A largely helical surface that mixes charged and nonpolar side chains poses two chemical problems at once. A binder has to cover the greasy patches, and it has to offer partners to the polar groups it cuts off from water. Here that surface belongs to a DUF2551 domain-containing protein from Euryarchaeota, and the binder is a nanobody. All structures and binding outcomes below are computed predictions, and none has been measured.

Target sequence: MRSPHEIKAVIEGRLRMYLSRDQTGVRHAMLKLFLKIKTLTIAKICELLNRRFKISYHSVAAMVGIIASRIGILHVMKNKEGTHSVYQIKEQYADLVAGIVGAV

Starting nanobody: EVQLVESGGGLVQAGGSLRLSCAASGFTFSDYPMYWYRQAPGKQRVVVASISIIGTTTYSNSVKGRFTISRDNAKNTVYLQMNSLKPEDTAVYYCARLKYSSSTLEWHWGQGTQVTVSS

Folding the sequences together gives this model.
């Protein structure tokens, strides 16, 4: 059984790998949104990112999926109506994310 | 209660070396990235170096190649080895950690240790 420290260390490695390939800065920008806004939908992320980037809804959805499942730093929930997924950063990893993306 | 206690500061000639230590208590030290900041007279507190939970380090451009951050998780201690010191390095040096709670980033600081580099 992995300790909380060991899990957090694995997540750090995943985050650093993910961001090392961020040619446009969009991956950094998306992670910063999760630090600033408590809950987000794919549609809202797409709207906010398109202020600075030209990125499709499908690309945003794919990126959020990676962050949620393969990196493992998001809670995935449903809205009150049960029709859309809502995403929120897991608080225990937010300080790690903030340090890595330079939001400090 | 979180406590960060810096030591190792002092007066040193330009070109000299100092090693700062920061003893941490009141939290699970190994779970947090650790930071050294400094504040020169009349200026804002600025980051000098950081070390992640897996040991990855970053440095400000002004100290790269001269300063080395390290940590010893068994001793709950983070260090800053400062070589080739310049008068411009004169500042109060602070150990820090960042905590995120309730959608707010919160810095926890030590009391600081004075480093004075004479020309």
């Amino acid at each position: 059984m992995r300790s909380p420290h060991e899990i957090k260390a694995v997540i750090e490695g995943r985050l650093r790998m993910y961001l090392s390939r961020d040619q446009t800065g969009v991956r950094h920008a998306m992670l910063k949104l999760f630090l600033k806004i408590k809950t987000l939908t794919i549609a809202k992320i797409c709207e906010l990112l398109n202020r600075r980037f030209k990125i499709s809804y499908h690309s945003v959805a794919a990126m959020v999926g990676i962050i949620a499942s393969r990196i493992g730093i998001l809670h995935v929930m449903k809205n009150k109506e049960g029709t859309h997924s809502v995403y929120q950063i897991k608080e225990q990893y937010a300080d790690l994310v903030a340090g890595i993306v330079g939001a400090v | 209660e979180v406590q960060l206690v810096e030591s190792g500061g002092g007066l040193v000639q330009a070109g000299g070396s100092l090693r700062l230590s920061c003893a941490a208590s009141g939290f699970t030290f190994s779970d947090y990235p650790m930071y050294w900041y400094r504040q020169a007279p009349g200026k804002q507190r600025v980051v000098v170096a950081s070390i992640s939970i897996i040991g990855t380090t970053t440095y400000s451009n002004s100290v790269k190649g001269r300063f080395t951050i390290s940590r010893d998780n068994a001793k709950n201690t983070v260090y800053l080895q400062m070589n080739s010191l310049k008068p411009e390095d004169t500042a109060v040096y602070y150990c820090a950690r960042l905590k995120y709670s309730s959608s707010t980033l919160e810095w926890h600081w030590g009391q600081g240790t004075q480093v004075t580099v004479s020309s």

Residues are numbered sequentially along each chain, not by an antibody scheme. Every swap is made in the nanobody, whose binding loops are CDR1, CDR2 and CDR3. Each mutant is compared with the working design, the best sequence up to that point.

## S103G

With S103G, computed binding is essentially unchanged. This CDR3 serine only grazes the target's K38, and the glycine makes equally faint contact with the target's L35 and E91. The side chain seems to contribute little, and the starting sequence remains the working design.

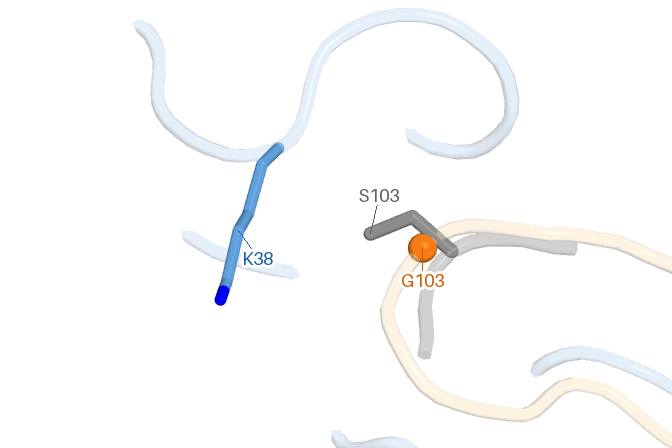
S103G beside the target's K38, with the old side chain in gray, the new one in orange and target residues in blue. Only one of the repeated predictions is pictured each time, with dashes for its possible hydrogen bonds; the text goes by what most predictions agree on, which may be fewer bonds.

## I54G

I54G sends computed binding far down. In CDR2, the isoleucine rests against the target's A9 and E12, and its backbone hydrogen-bonds to E12. The mutant has no reliable predicted pose. Glycine removes the nonpolar side chain and loosens the backbone, which probably undermines both kinds of contact.

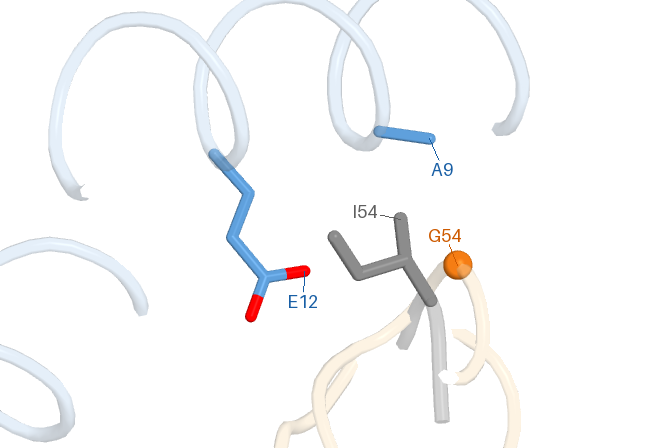
I54G with the target's A9 and E12.

## Y35K

The predicted effect of Y35K is strongly negative. The CDR1 tyrosine only brushes the target's G99 and V104, yet the lysine mutant cannot be placed with confidence. Such light contacts do not explain the loss. The ring may support the neighboring loops, or a charge may be costly here.

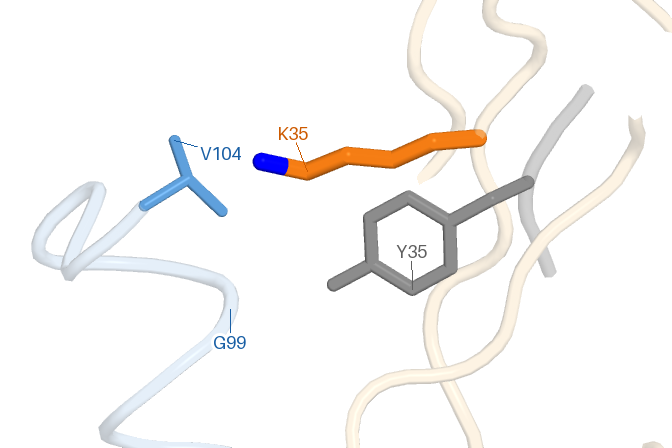
Y35K near the target's G99 and V104.

## Y100H

Computed binding goes down with Y100H. This CDR3 tyrosine lies against the target's L35, I89, E91 and A94 and hydrogen-bonds to the backbone of L35. With histidine, the pose becomes uncertain. A smaller, more polar ring is likely a poorer cover for this mostly nonpolar patch.

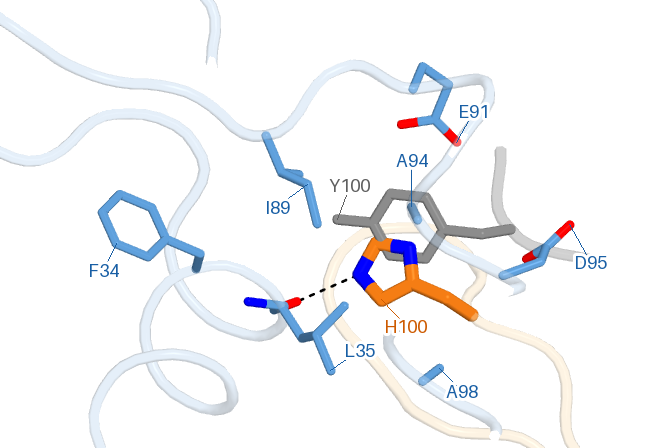
Y100H among target residues including L35, I89, E91 and A94.

## P33T

P33T has a positive predicted effect. The CDR1 proline scarcely reaches the target's D95, whereas threonine settles against the target's G99. Elsewhere, the nanobody's Y32 gains a hydrogen bond to target D95, and its I53 and L98 gain packing against target L96 and A98, respectively. In exchange, I53 leaves target A9, and backbone hydrogen bonds are lost from nanobody D31 to target K8 and from nanobody S102 to target E91.

A glycine leaves room on a helix surface that threonine may fill well, though the wider rearrangement could also matter. P33T enters the working design.

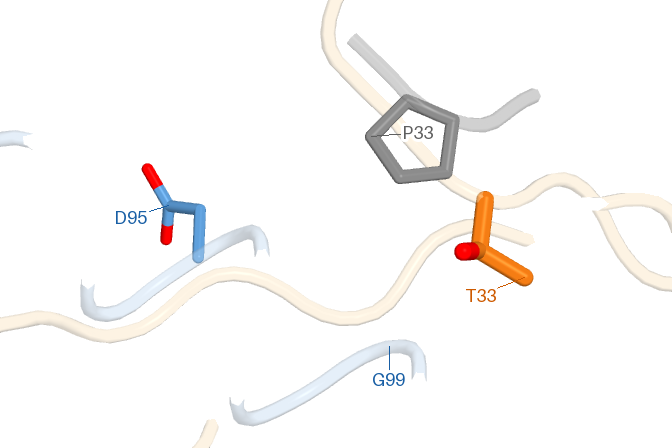
P33T with the target's D95 and G99.

## I54R

With I54R, computed binding drops steeply. The isoleucine's packing against the target's A9 and E12 gives way to an unreliable pose. Arginine might seem a natural partner for the glutamate, but its long, charged side chain is probably a poor fit over the small alanine.

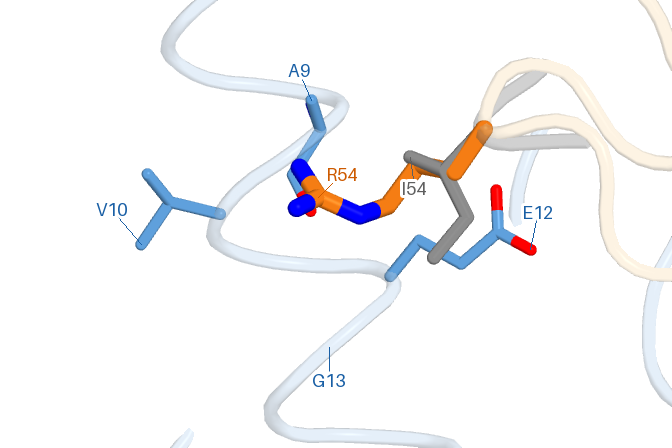
I54R laid onto the earlier design's pose, with the target's A9, V10, E12 and G13.

## Y35E

Y35E has a large negative predicted effect. In the working design, the tyrosine now hydrogen-bonds to the backbone of target G99 and leans on target A103. The glutamate mutant has no dependable pose. Since both charges fare badly, the position appears to need an uncharged side chain, perhaps the ring itself.

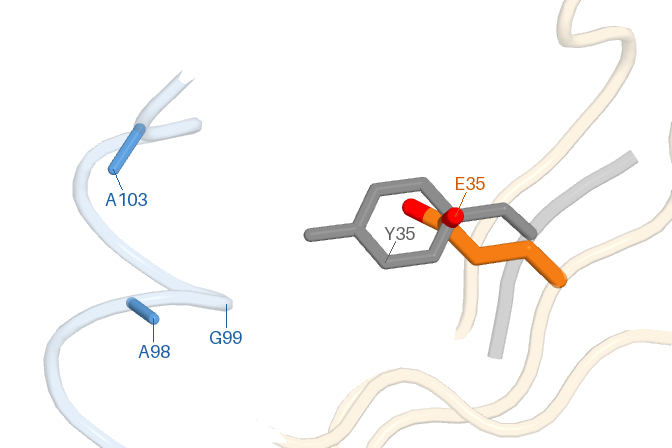
Y35E beside the target's A98, G99 and A103.

## K99P

Computed binding falls sharply with K99P. The CDR3 lysine lies along the target's D95 and forms a salt bridge with it, while the proline mutant cannot be confidently placed. The lost charge pair need not be the cause: proline also removes a backbone NH and restricts the loop's shape, right beside the nanobody's Y100.

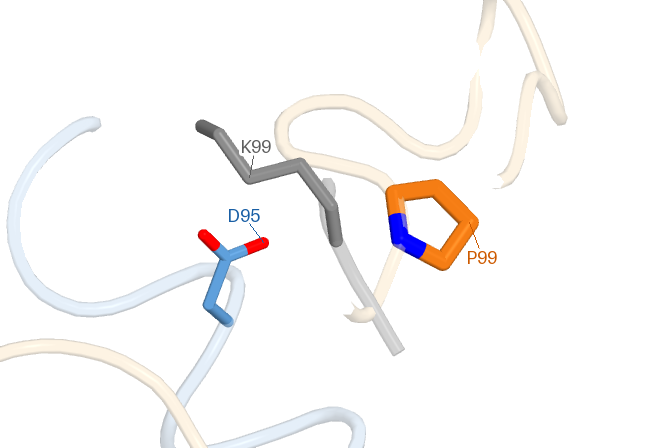
K99P with the target's D95.

## T33D

For T33D, the predicted effect is strongly negative. Threonine sits against the target's G99, and with aspartate no trustworthy pose emerges. A carboxylate is expensive to pull out of water, and the target's nearby E12 may repel it as well.

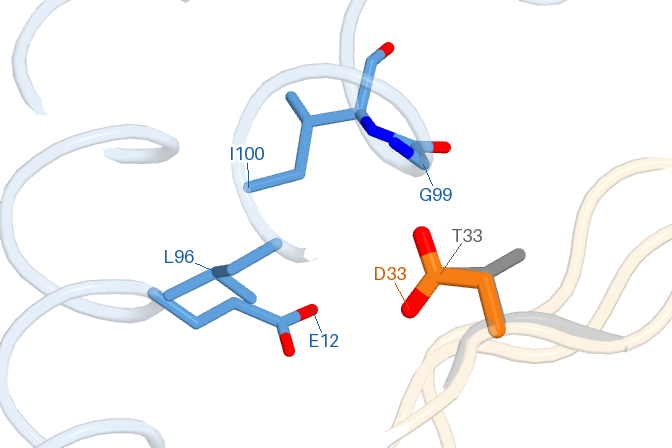
T33D laid onto the earlier design's pose, with the target's E12, L96, G99 and I100.

## Y100V

Y100V lowers computed binding by a wide margin. At this stage the tyrosine contacts the target's L35, A94 and D95, and its backbone hydrogen-bonds to D95. Valine leaves the pose in doubt. Although nonpolar, it is probably too short to span the patch. Together with the histidine mutant, this suggests a need for a large aromatic side chain.

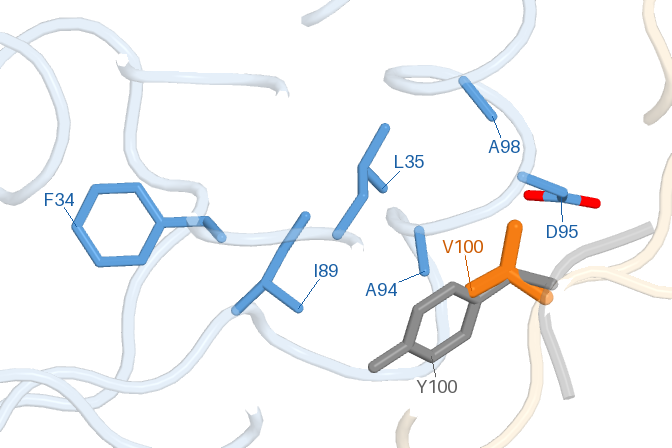
Y100V among target residues including L35, A94 and D95.

## S52D

S52D also takes computed binding far down. The CDR2 serine hydrogen-bonds to the target's E12, and the aspartate mutant has no convincing pose. The likely reason is that a hydroxyl can donate a hydrogen bond to a carboxylate, whereas a second carboxylate normally cannot and brings a like charge close.

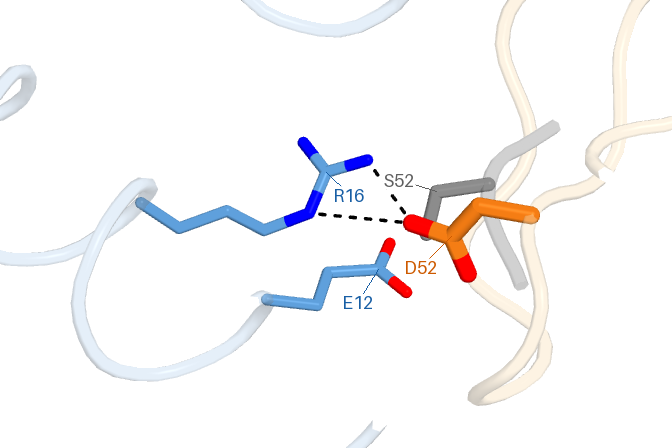
S52D near the target's E12 and R16.

## I53K

The predicted effect of I53K is large and negative. This CDR2 isoleucine nestles against the target's K8 and L96, with a backbone hydrogen bond to target E12. With lysine, the placement is uncertain. The swap plausibly spoils a nonpolar contact while setting a positive charge near that of K8.

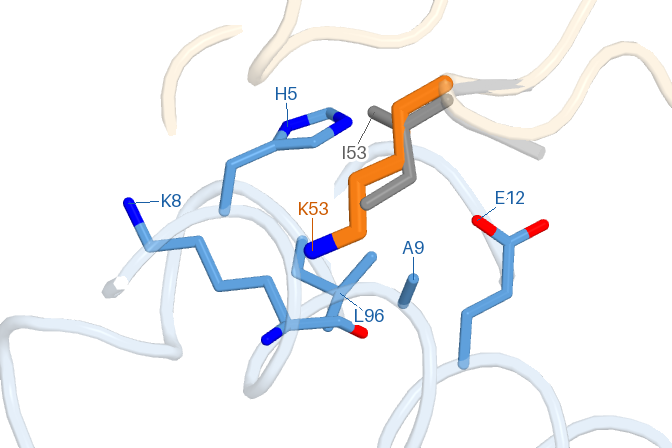
I53K laid onto the earlier design's pose, with target residues including K8, E12 and L96.

## T56S

Computed binding goes up with T56S. The CDR2 threonine rests against the target's R16, and serine hydrogen-bonds to it instead. The backbone of nanobody D31 also regains its bond to target K8. Meanwhile, the nanobody loses the hydrogen bond from Y32 to target D95, along with the packing of I53 on target L96 and of L98 on target A98.

Removing the methyl group may free the hydroxyl to turn toward the arginine, although with other contacts shifting, that bond may not be the whole story. The working design now carries P33T+T56S.

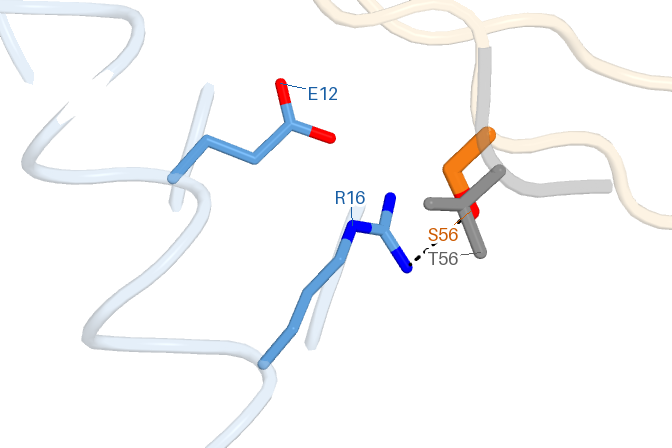
T56S with the target's E12 and R16.

## W107G

W107G brings a steep fall in computed binding. The CDR3 tryptophan covers the target's V104, while glycine keeps no lasting contact with the target. The nanobody's Y100 gains a hydrogen bond to the backbone of target L35, but this apparently cannot make up for losing a broad nonpolar ring.

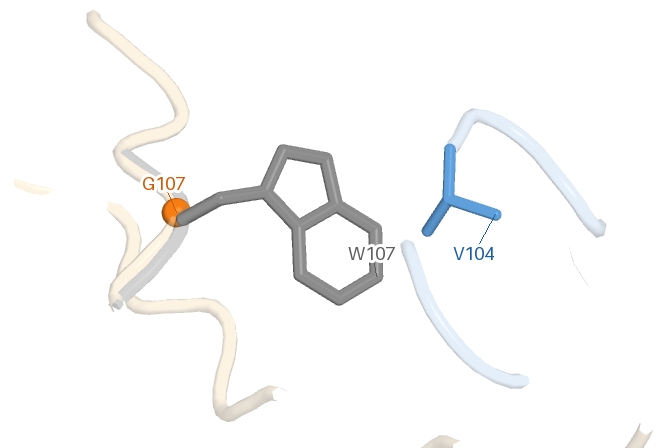
W107G beside the target's V104.

## K99Q

For K99Q, the predicted effect is positive. By now the lysine only skims the target's D95, and glutamine has no persistent target contact. The nanobody's Y100 also stops packing against D95. These contacts do not explain the gain. The result does suggest that the positive charge is dispensable, and that proline's penalty comes from the backbone. The working design becomes P33T+T56S+K99Q.

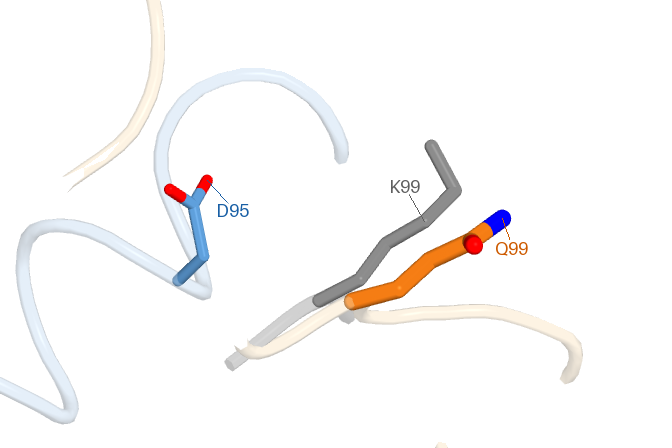
K99Q with the target's D95.

## I54H

Computed binding goes far down with I54H. Isoleucine still fits against the target's A9 and E12, with its backbone bonded to E12, and the histidine mutant has no reliable pose. With glycine, arginine and histidine all heavily penalized, a compact aliphatic side chain seems to suit this spot.

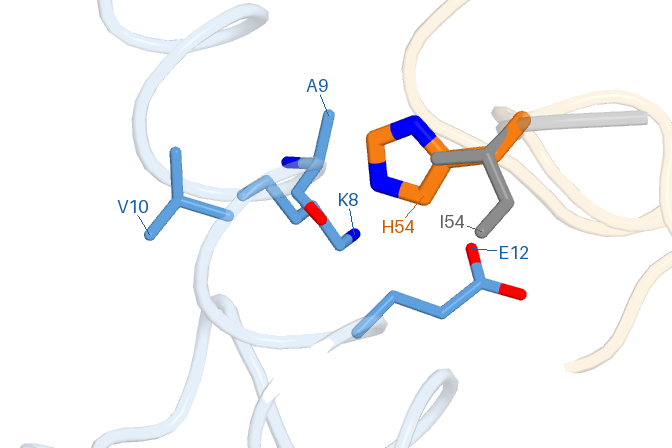
I54H laid onto the earlier design's pose, with the target's K8, A9, V10 and E12.

## L98G

L98G has a strongly negative predicted effect. The leucine, near the base of CDR3, presses against the target's D95, and without it the pose is uncertain. Glycine probably leaves a gap and makes the loop more flexible.

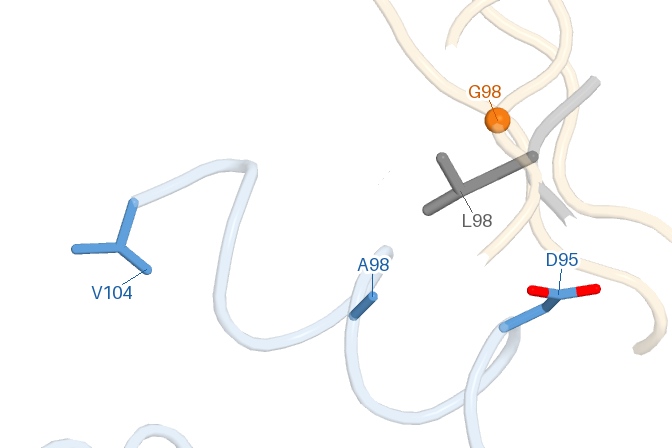
L98G near the target's D95, A98 and V104.

## E106R

E106R leaves computed binding about level. Neither glutamate nor arginine at this CDR3 position stays in contact with the target, which is probably why even a charge reversal is tolerated. The working design keeps its glutamate.

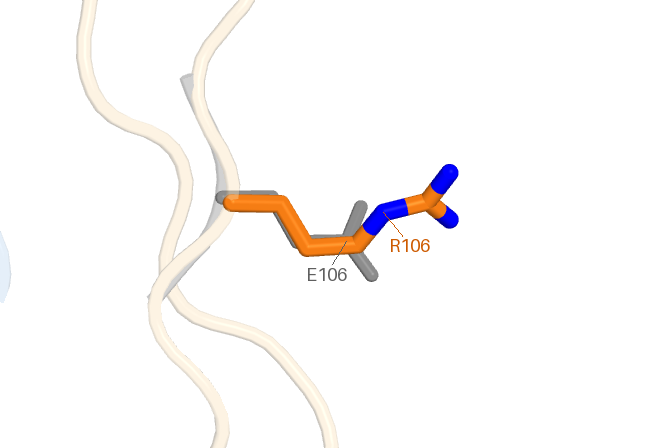
E106R, with no target residue close enough to be drawn.

## L98N

With L98N, computed binding declines sharply. Like leucine, asparagine lies against the target's D95, and it adds a hydrogen bond to that residue's backbone. Further bonds appear from nanobody Y100 to the backbone of target L35, and from the backbone of nanobody S102 to target E91.

The added contacts do not account for the decline. Taken with the glycine mutant, it suggests that leucine's nonpolar bulk matters more here than extra hydrogen bonds.

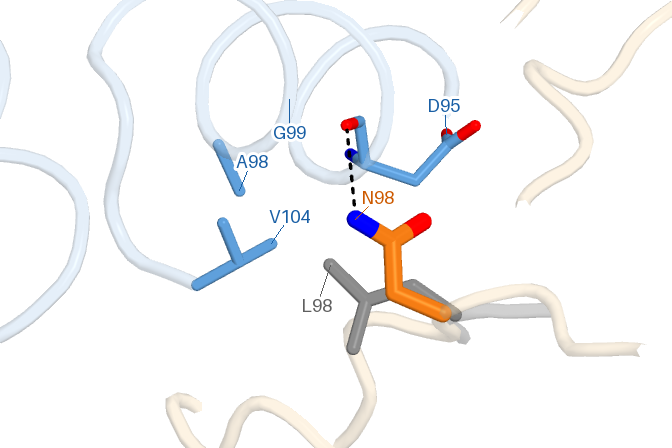
L98N with the target's D95, A98, G99 and V104.

## What this target wants

The best design overall is P33T+T56S+K99Q. Its computed binding is far above that of the start, and its interface is predicted with confidence.

Final nanobody: EVQLVESGGGLVQAGGSLRLSCAASGFTFSDYTMYWYRQAPGKQRVVVASISIIGSTTYSNSVKGRFTISRDNAKNTVYLQMNSLKPEDTAVYYCARLQYSSSTLEWHWGQGTQVTVSS

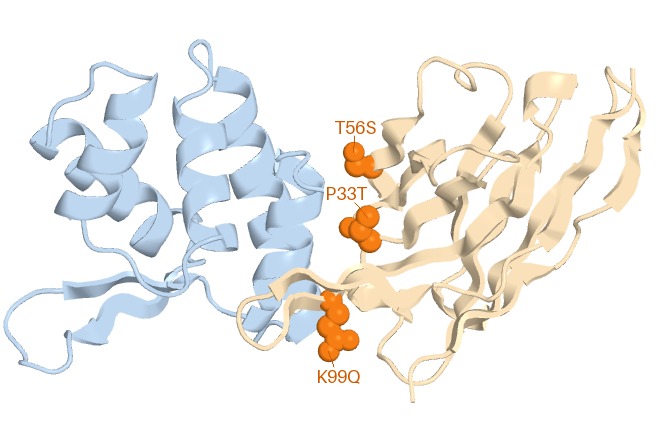
The whole final complex, with the target in pale blue, the nanobody in pale orange and the side chains that differ from the start as orange spheres.

The predictions favor a binder that holds two regions of the target. Along the helix near the target's N-terminus, the nanobody's S30 and D31 hydrogen-bond to target H5, and the backbone of D31 to target K8. CDR2 does best with a small, neutral hydrogen-bond donor at 52, facing target E12, and with branched nonpolar side chains at 53 and 54, covering target K8, A9 and E12.

Toward the target's C-terminus, the predictions favor aromatic and aliphatic bulk. The nanobody's Y100 spreads over target I89, E91 and A94, and its Y35 and W107 meet target V104. Its Y32 and L98 lie against target D95, and its L105 against target A98.

The predicted gains come from modest, neutral swaps around these anchors: threonine at nanobody position 33, serine at 56 and glutamine at 99. None is among the main contacts of the final interface, so their benefit may be partly indirect. Positions 103 and 106 tolerate the swaps tried.

The predictions argue against placing charges at nanobody positions 33, 35 and 52 to 54, even where an opposite charge is nearby. They also disfavor proline at 99, and smaller or more polar replacements for the nanobody's I54, L98, Y100 and W107, even when new hydrogen bonds appear in return.